The target is the DNA mismatch repair protein MutT from Schleiferiaceae.

Target sequence: MGKRFSIRVYAIIDLDSANHILATREFYKGVEMVKFPGGGMQWGEGIFDALHRELSEELGLELYDAEQFYVYEKPIISVFDPEISVIPIYYRVYPKQSFEIRNNEILQLLPLSVSESSINLLTFENDRQAMLYYLKNFSKK

Starting antibody Fv, with VH and VL each numbered sequentially: VH: EVKLVESEGGLVQPGSSMKFSCTASGFTFKYREMAWVRQVPGKGLEWVANINSNGGEIDYLDSLKSRFIISRDNAKNILYLQMSSLKSEDTATYYCARLPKKKFFRYWGQGTTLTVSS VL: DIVMTQSQKFMSTSVGDRVSVTCKASQNIYDEVAWYQQKPGQSPKALIYSASNRLSGVPDRFTGSGSGTDFTLTINNVQSEDLAYFCQQYDDLPLTFGGGTKLEIK

Computed backbone of the complex, before any changes:
Amino acid sequence: MGKRFSIRVYAIIDLDSANHILATREFYKGVEMVKFPGGGMQWGEGIFDALHRELSEELGLELYDAEQFYVYEKPIISVFDPEISVIPIYYRVYPKQSFEIRNNEILQLLPLSVSESSINLLTFENDRQAMLYYLKNFSKK
Amino acid sequence: EVKLVESEGGLVQPGSSMKFSCTASGFTFKYREMAWVRQVPGKGLEWVANINSNGGEIDYLDSLKSRFIISRDNAKNILYLQMSSLKSEDTATYYCARLPKKKFFRYWGQGTTLTVSS
Amino acid sequence: DIVMTQSQKFMSTSVGDRVSVTCKASQNIYDEVAWYQQKPGQSPKALIYSASNRLSGVPDRFTGSGSGTDFTLTINNVQSEDLAYFCQQYDDLPLTFGGGTKLEIK
């Protein structure tokens, strides 16, 4: 097989309360993971297609638009496959009007306050840096 | 409501070909990974093949790879299994299934039976 | 290939009993196991994923446990229609199932 790159697309979704964004919580191999929703691009897939597919699968969410806002630039080796180098790309997403986000039976939904106190709740450094960038550039103080 | 309906099964002779279809409804088919799983009398459940949402990534059970072809028509919401050079050991109930990123089979069709007998 | 072994093919039990169905993987699969129920004349139905996470609509009398290589599905208050249970690993391809455990209900 050999070493390869994986493009991972993740979303920051503002909740209706305007001061919370959505994370997901799951346990993997006994370890809690709190992260932004998303996942890897498939072969032959565009970035927006991948984002839409991942959010549809994880959240039942449909989008009318998404804006790329952050690319994590430091090296990441996949925890699950040491031959995969991960490149996370972050989007602000805009759900279609009247679409409700419902609990996914496989992922626990976790609203996070839009504040620095929430950063340490995120498991991965790439998510923490994306959150920090989001707070500096898009949050209202 | 997720619904998966396999086409009618049949009785065929060894060496024949057969094609099953599975019509999907109640979800956005083009965003979901799909699979075929078969249940062999006396031997239990056996994974046959997976196909990702756009058909660009396909995995087969190695022993079936040369004879079985999984495909999908995202415009019609249909999953297919083309089977050729059928053998008696291919006798089974074939299930269409949908799976999440964690590759367990969350939703199953009702199953369709193939009998390969001389 | 990862072999999933359900050493008990049949288990005798009675309605209302507590039964434990076991599954052993041939290598560490962490928690990457799912459990299925199959009733006569029906397709399999997913019960549990990630060893212990119950799917929506599955009664709480079904409990999954274990990690690494040894996994258990515990069924409390066995029902007259509880017939067969299968484990399945999704740690690596090919995806493989246990041979199944059939409850013989008295």
């Amino acid at each position: 097989m050999g070493k390869r790159f994986s493009i991972r697309v993740y979303a920051i979704i503002d909740l209706d309360s305007a001061n919370h964004i959505l994370a997901t919580r799951e346990f993997y191999k006994g370890v809690e993971m709190v992260k932004f929703p998303g996942g890897g691009m498939q072969w032959g897939e565009g970035i927006f297609d991948a984002l839409h597919r991942e959010l549809s699968e994880e959240l039942g969410l449909e989008l009318y638009d998404a804006e790329q806002f952050y690319v994590y630039e430091k090296p990441i080796i996949s925890v699950f496959d040491p031959e995969i180098s991960v490149i996370p790309i972050y989007y602000r997403v805009y759900p279609k009007q009247s679409f409700e986000i419902r609990n996914n039976e496989i992922l626990q939904l976790l609203p996070l306050s839009v504040s620095e106190s929430s950063i340490n709740l995120l498991t991965f450094e790439n998510d923490r840096q994306a959150m920090l960038y989001y707070l500096k550039n898009f949050s209202k103080k | 409501e997720v619904k998966l309906v396999e086409s009618e099964g049949g009785l065929v002779q060894p060496g024949s070909s057969m094609k099953f279809s599975c019509t999907a409804s109640g979800f956005t088919f083009k965003y979901r990974e799909m699979a075929w799983v078969r249940q062999v009398p006396g031997k239990g459940l056996e994974w046959v093949a997976n196909i990702n949402s756009n058909g660009g990534e396909i995995d087969y059970l190695d022993s079936l790879k040369s004879r079985f072809i999984i495909s999908r028509d995202n415009a019609k919401n249909i999953l297919y299994l083309q089977m050729s050079s059928l053998k008696s050991e291919d006798t089974a109930t074939y299930y269409c299934a949908r799976l999440p990123k964690k590759k367990f089979f969350r939703y199953w069709g009702q199953g369709t039976t193939l009998t390969v007998s001389s | 290939d990862i072999v999933m072994t359900q050493s008990q093919k049949f288990m005798s039990t009675s309605v209302g009993d507590r039964v434990s169905v076991t599954c052993k993987a041939s290598q560490n699969i962490y928690d990457e196991v799912a459990w299925y129920q199959q009733k006569p004349g029906q397709s399999p139905k997913a019960l549990i994923y990630s060893a212990s996470n119950r799917l929506s609509g599955v009664p709480d009398r079904f409990t999954g446990s274990g990690s690494g290589t040894d996994f258990t599905l515990t069924i409390n208050n066995v029902q007259s229609e509880d017939l067969a249970y299968f484990c399945q690993q999704y740690d690596d391809l090919p995806l493989t199932f246990g041979g199944g455990t059939k409850l013989e209900i008295k």

All structures and effects on binding here are predicted, not measured, and may be mistaken.

## VH Y31G and VL Y30N

With VH Y31G and VL Y30N, the Fv is much less likely to bind, by the model, than its parent, the starting design. In the parent, VH Y31 in CDR-H1 lies against target helix residues H52, R53 and S56, while VL Y30 in CDR-L1 rests on target K29. The variant cannot be placed reliably. Losing that packing surface is a plausible cause, though either substitution could be responsible.

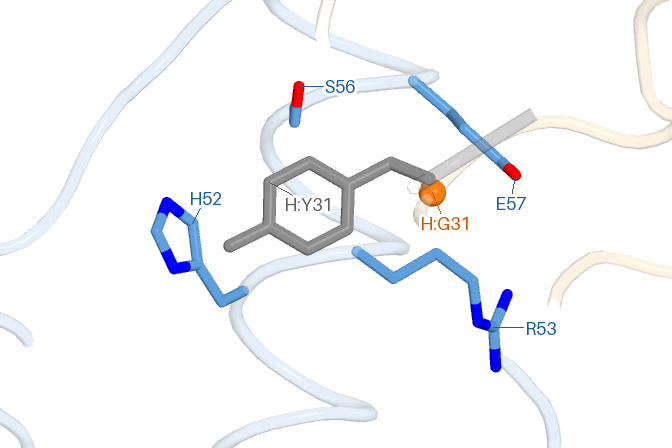
VH Y31G beside target H52, R53, S56 and E57, with the old side chain gray, the new residue orange and the target blue. Throughout, dashed lines are the polar contacts of just the one model drawn; a bond that most other predictions lack is treated as absent in the text.

## VH Y31R and VL Y30F

Pairing VH Y31R with VL Y30F makes predicted binding far less likely, and the parent stays. There is no dependable pose to inspect. Phenylalanine keeps the ring that meets target K29, so suspicion falls more on VH R31, which would bring positive charge near target R53, but neither substitution is tested alone.

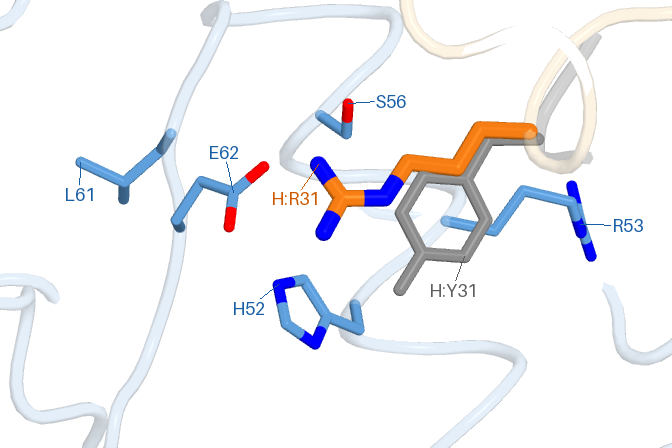
VH Y31R, overlaid on the parent's pose, with target H52, R53, S56 and E62.

## VH S53Y and VH K101H

The variant carrying VH S53Y and K101H is, by the model, much less likely to bind and is dropped. In the parent, VH S53 in CDR-H2 hydrogen-bonds to target Q42. VH K101 in CDR-H3 forms salt bridges with target E54 and E58, hydrogen-bonds to the backbone of target G38, and uses its own backbone to bond to target E57. The new pose is uncertain, but a shorter, mostly neutral histidine probably serves this acidic site poorly. The bulky tyrosine may add to the cost.

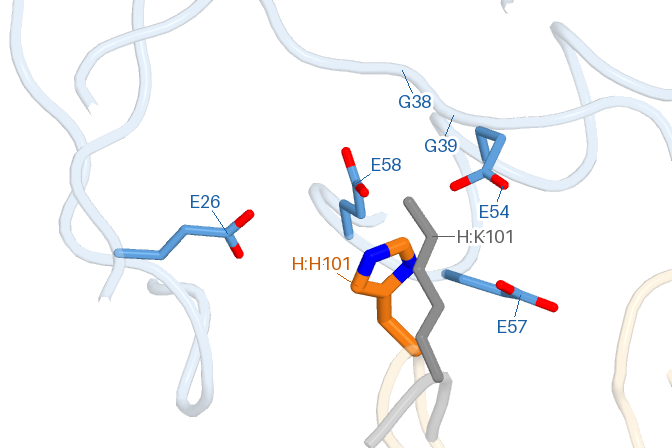
VH K101H among target G38, E54, E57 and E58.

## VH N52F and VH K101R

Modelled binding becomes far less likely with VH N52F and K101R, so neither is kept. VH N52 sits against target Q42 in the parent, and the variant has no trustworthy placement. Arginine preserves the charge of VH K101, but its broad guanidinium may not fit where the lysine's small ammonium does. Equally, the phenylalanine could crowd target Q42.

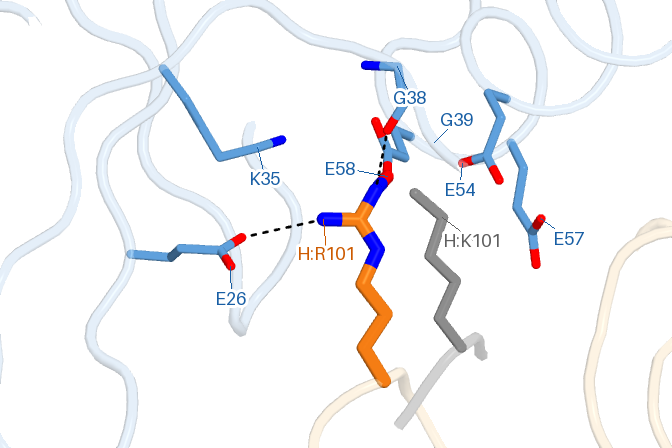
VH K101R with target E26, K35, G38, E54, E57 and E58.

## VH F104Y

VH F104Y leaves the Fv about as likely to bind as before, by the model, and the parent is retained. VH F104 in CDR-H3 leans on target I106, whereas the tyrosine finds no lasting contact. VH P100 also loses touch with target I106, while VH R32 gains a hydrogen bond to target S56. These changes may offset one another.

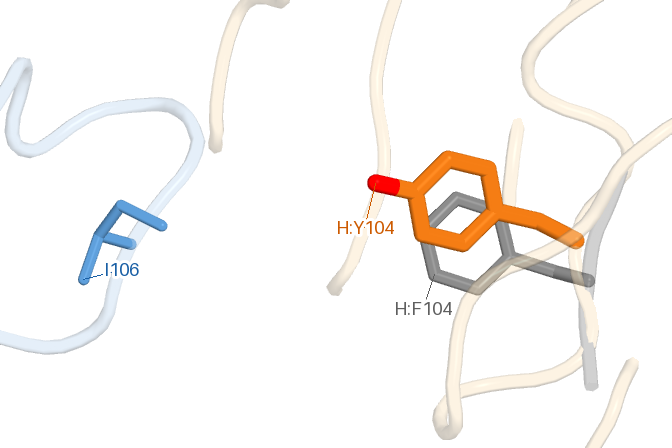
VH F104Y next to target I106.

## VH K101N and VL Y49F

Combining VH K101N with VL Y49F gives a variant predicted to be much less likely to bind, and it is set aside. Framework residue VL Y49 normally contacts target I106 and hydrogen-bonds to the backbone of target E105. No reliable complex emerges, but phenylalanine lacks the bonding hydroxyl, and asparagine lacks the lysine's charge and reach. Each replacement of VH K101 has now fared badly, which suggests the lysine matters, although another substitution always accompanies it.

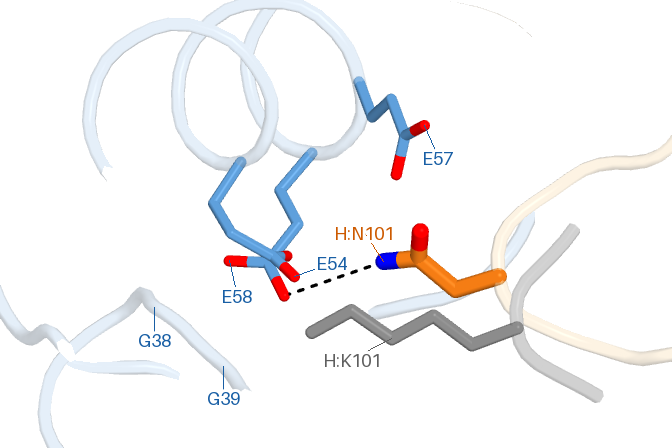
VH K101N with target G38, G39, E54, E57 and E58.

## VL D91G

VL D91G makes the Fv more likely to bind, by the model, and this variant becomes the parent. The CDR-L3 aspartate has no persistent target contact, whereas the glycine backbone hydrogen-bonds to target K29. VL E32 also gains a salt bridge to that lysine. Removing the side chain perhaps gives the neighbouring loops room or flexibility to settle around target K29.

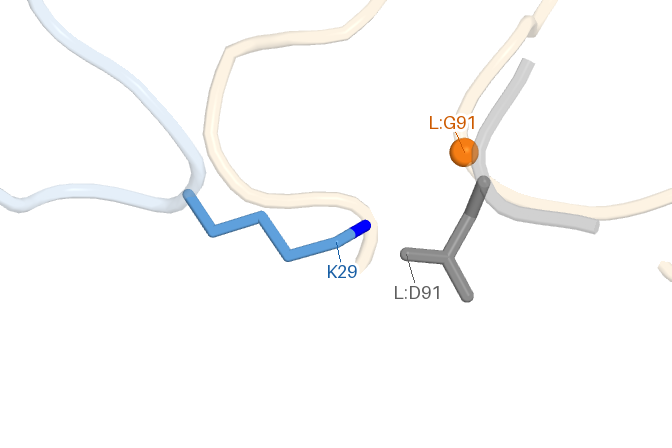
VL D91G near target K29.

## VH K102W and VH R106Y

With VH K102W and R106Y, binding is predicted to be less likely, and the parent stands. VH K102 contacts target I106 and bonds to the backbone of target F27, while the tryptophan only grazes target E26, F27, Y28 and I106. VH Y106 still touches target E105, but a hydrogen bond replaces the arginine's salt bridge.

The effects spread. VH N52 leaves target Q42, and VH K101 trades target G38 and E54 for a salt bridge to target E26, close to the like charge of target K35. The aromatic pair seems to disturb how CDR-H3 sits, besides reducing its positive charge.

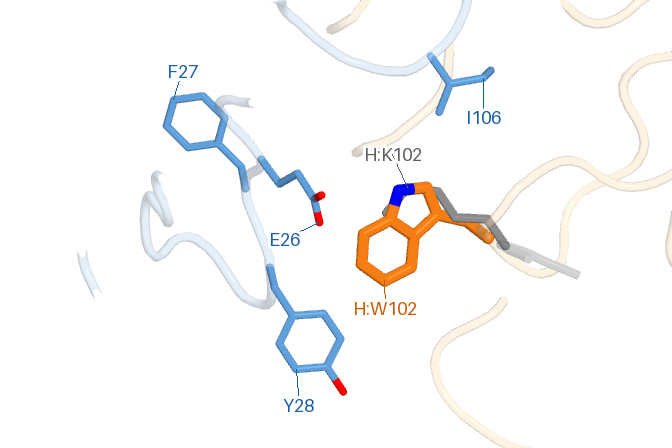
VH K102W with target E26, F27, Y28 and I106.

## VL Y49N and VL N53R

Together, VL Y49N and N53R yield a new parent that the model finds more likely to bind. VL N49 keeps the hydrogen bond to the backbone of target E105, but gives up the tyrosine's packing and its bond to the backbone of target I106. In CDR-L2, where VL N53 has no stable contact, arginine lies along target E105 and I106 and bonds to the backbones of target N104, E105 and L107. Its long reach to backbone carbonyls plausibly outweighs the lost ring.

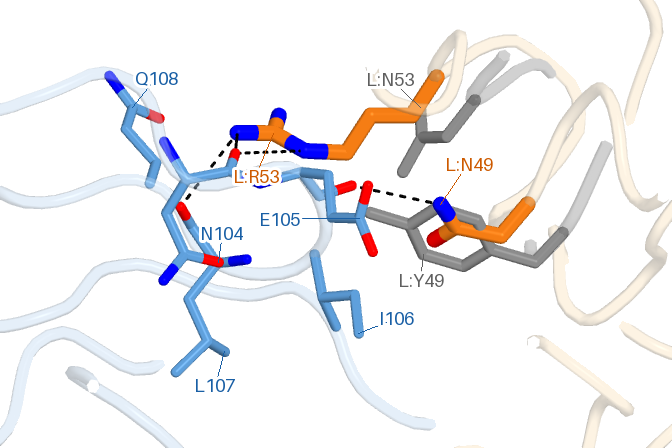
VL Y49N and N53R alongside target N104, E105, I106 and L107.

## VH Y31L and VH G56L

The Fv with VH Y31L and G56L is more likely to bind, by the model, and both are carried forward. VH L31 contacts target H52 and R53, where the parent's tyrosine touches target R53 and S56. In CDR-H2, VH L56 reaches target W43, which the glycine does not engage.

Nearby, VH E57 now meets target Q42 and bonds to the backbone of target W43, and VH R32 exchanges packing on target E57 for a hydrogen bond to target S56. The bonds from VH S53 to target Q42 and from VL G91 to target K29 disappear. Leucine apparently suffices on the helix, and covering the target's tryptophan may help, but the contributions cannot be separated.

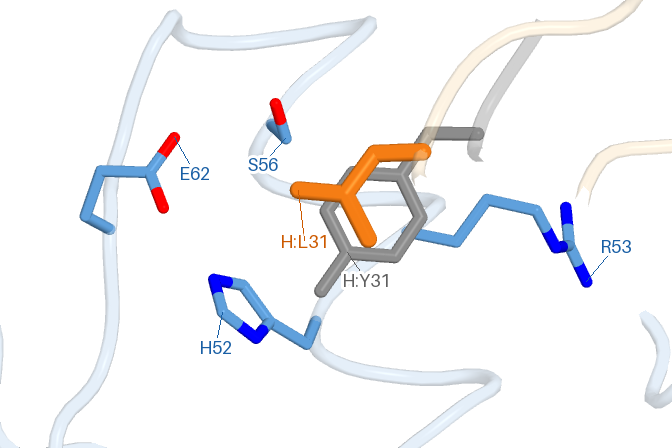
VH Y31L beside target H52, R53, S56 and E62.

## VL N49D

VL N49D alone makes predicted binding far less likely and is discarded. The asparagine hydrogen-bonds to the backbone of target E105, while the aspartate holds no consistent contact. VH K102 loses its bond to the backbone of target I106, VH F104 its packing on that residue, and VL R53 its bond to the backbone of target N104. Aspartate's side chain cannot donate a hydrogen bond and is probably repelled by target E105, loosening the hold on this whole loop.

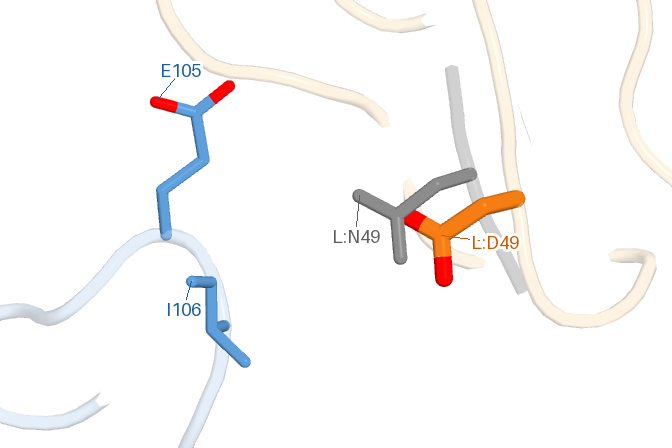
VL N49D with target E105 and I106.

## VH P100R

By the model, VH P100R is more likely to bind, and it takes over as parent. Proline touches only target I106. Arginine keeps that contact, forms salt bridges with target E57 and E105, and also lies against target E57 and bonds to its backbone. A long cation seems well suited to spanning the acidic helix and loop. CDR-H1 also engages target E62, through a hydrogen bond from VH T28, packing from VH L31 and a salt bridge from VH R32.

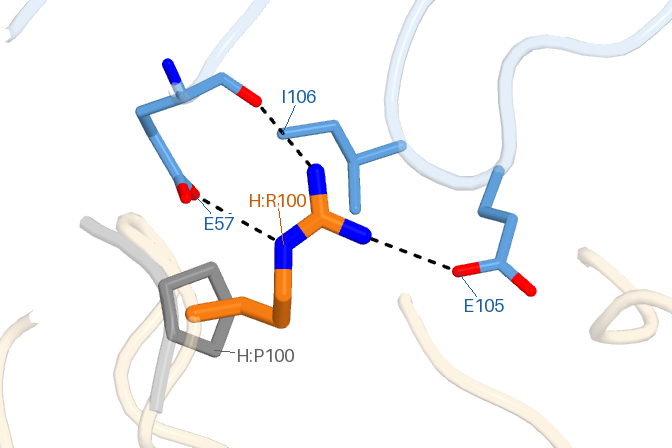
VH P100R with target E57, E105 and I106.

## VH S53M

After VH S53M, the Fv is predicted to be less likely to bind, so serine stays. The serine only brushes target Q42, E45 and R53, while methionine packs against target Q42 and R53. However, VH T28 loses its bond to target E62, and VH L31 comes away from target S56 and E62. The larger side chain may gain local contact by displacing CDR-H1.

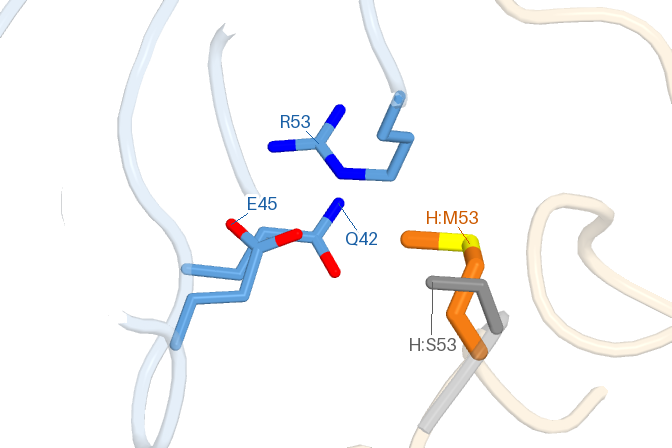
VH S53M near target Q42, E45 and R53.

## VH R100P and VL R53N

The reversions VH R100P and VL R53N make binding less likely, by the model, and are not adopted. Proline retains target I106 but gives up the interactions with target E57 and E105. VL N53 bonds to the backbone of target E105, in place of the arginine's packing along target E105, I106 and L107. VH L31 also loses target S56, and VH R32 its salt bridge to target E62. This supports a contribution from at least one of the reverted arginines.

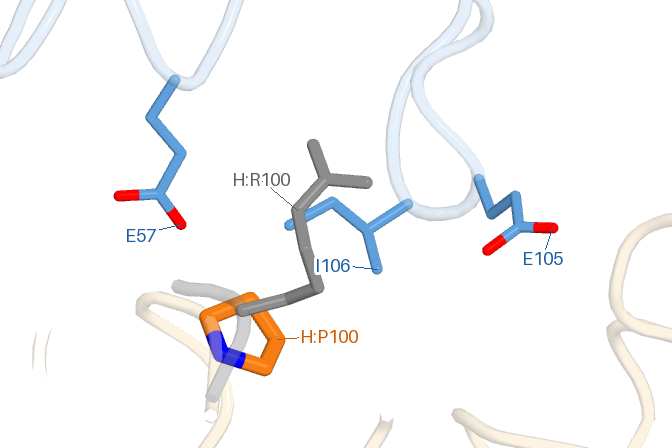
VH R100P with target E57, E105 and I106.

## The resulting design

The best design carries VH Y31L, G56L and P100R with VL Y49N, N53R and D91G. By the model, it is far more likely to bind than the start, and its interface is predicted with confidence.

Final sequence: VH: EVKLVESEGGLVQPGSSMKFSCTASGFTFKLREMAWVRQVPGKGLEWVANINSNGLEIDYLDSLKSRFIISRDNAKNILYLQMSSLKSEDTATYYCARLRKKKFFRYWGQGTTLTVSS VL: DIVMTQSQKFMSTSVGDRVSVTCKASQNIYDEVAWYQQKPGQSPKALINSASRRLSGVPDRFTGSGSGTDFTLTINNVQSEDLAYFCQQYGDLPLTFGGGTKLEIK

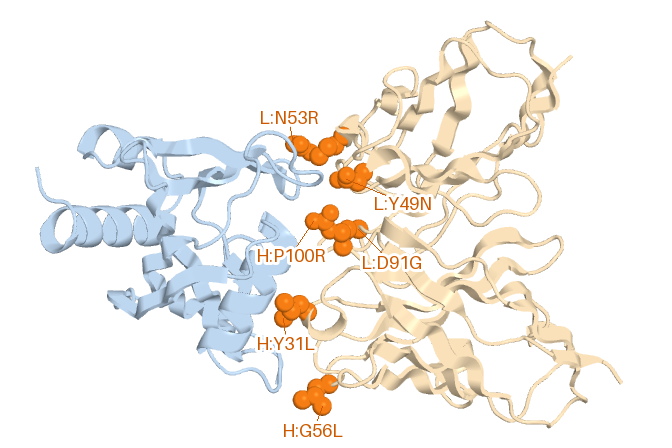
The whole final complex, with the target pale blue, the binder pale orange and side chains that differ from the start as orange spheres.

## What this target wants

The predictions favor long, positive side chains in CDR-H3: VH K101 at target E54 and E58, VH R100 between target E57 and E105, and VH K102 and R106 at the target's E105–I106 loop. That loop also suits a neutral hydrogen-bond donor at VL 49 together with arginine at VL 53. Around this centre, they favor leucine at VH 31 on the helix and at VH 56 on target W43, a small residue at VH 53, and glycine at VL 91, with VL E32 pairing with target K29.

The clearest things to avoid are negative charge at VL 49 and bulk at VH 53. On the weaker evidence of paired substitutions, the predictions also disfavor replacing VH K101, glycine or arginine at VH 31, and aromatics in place of VH K102 and R106.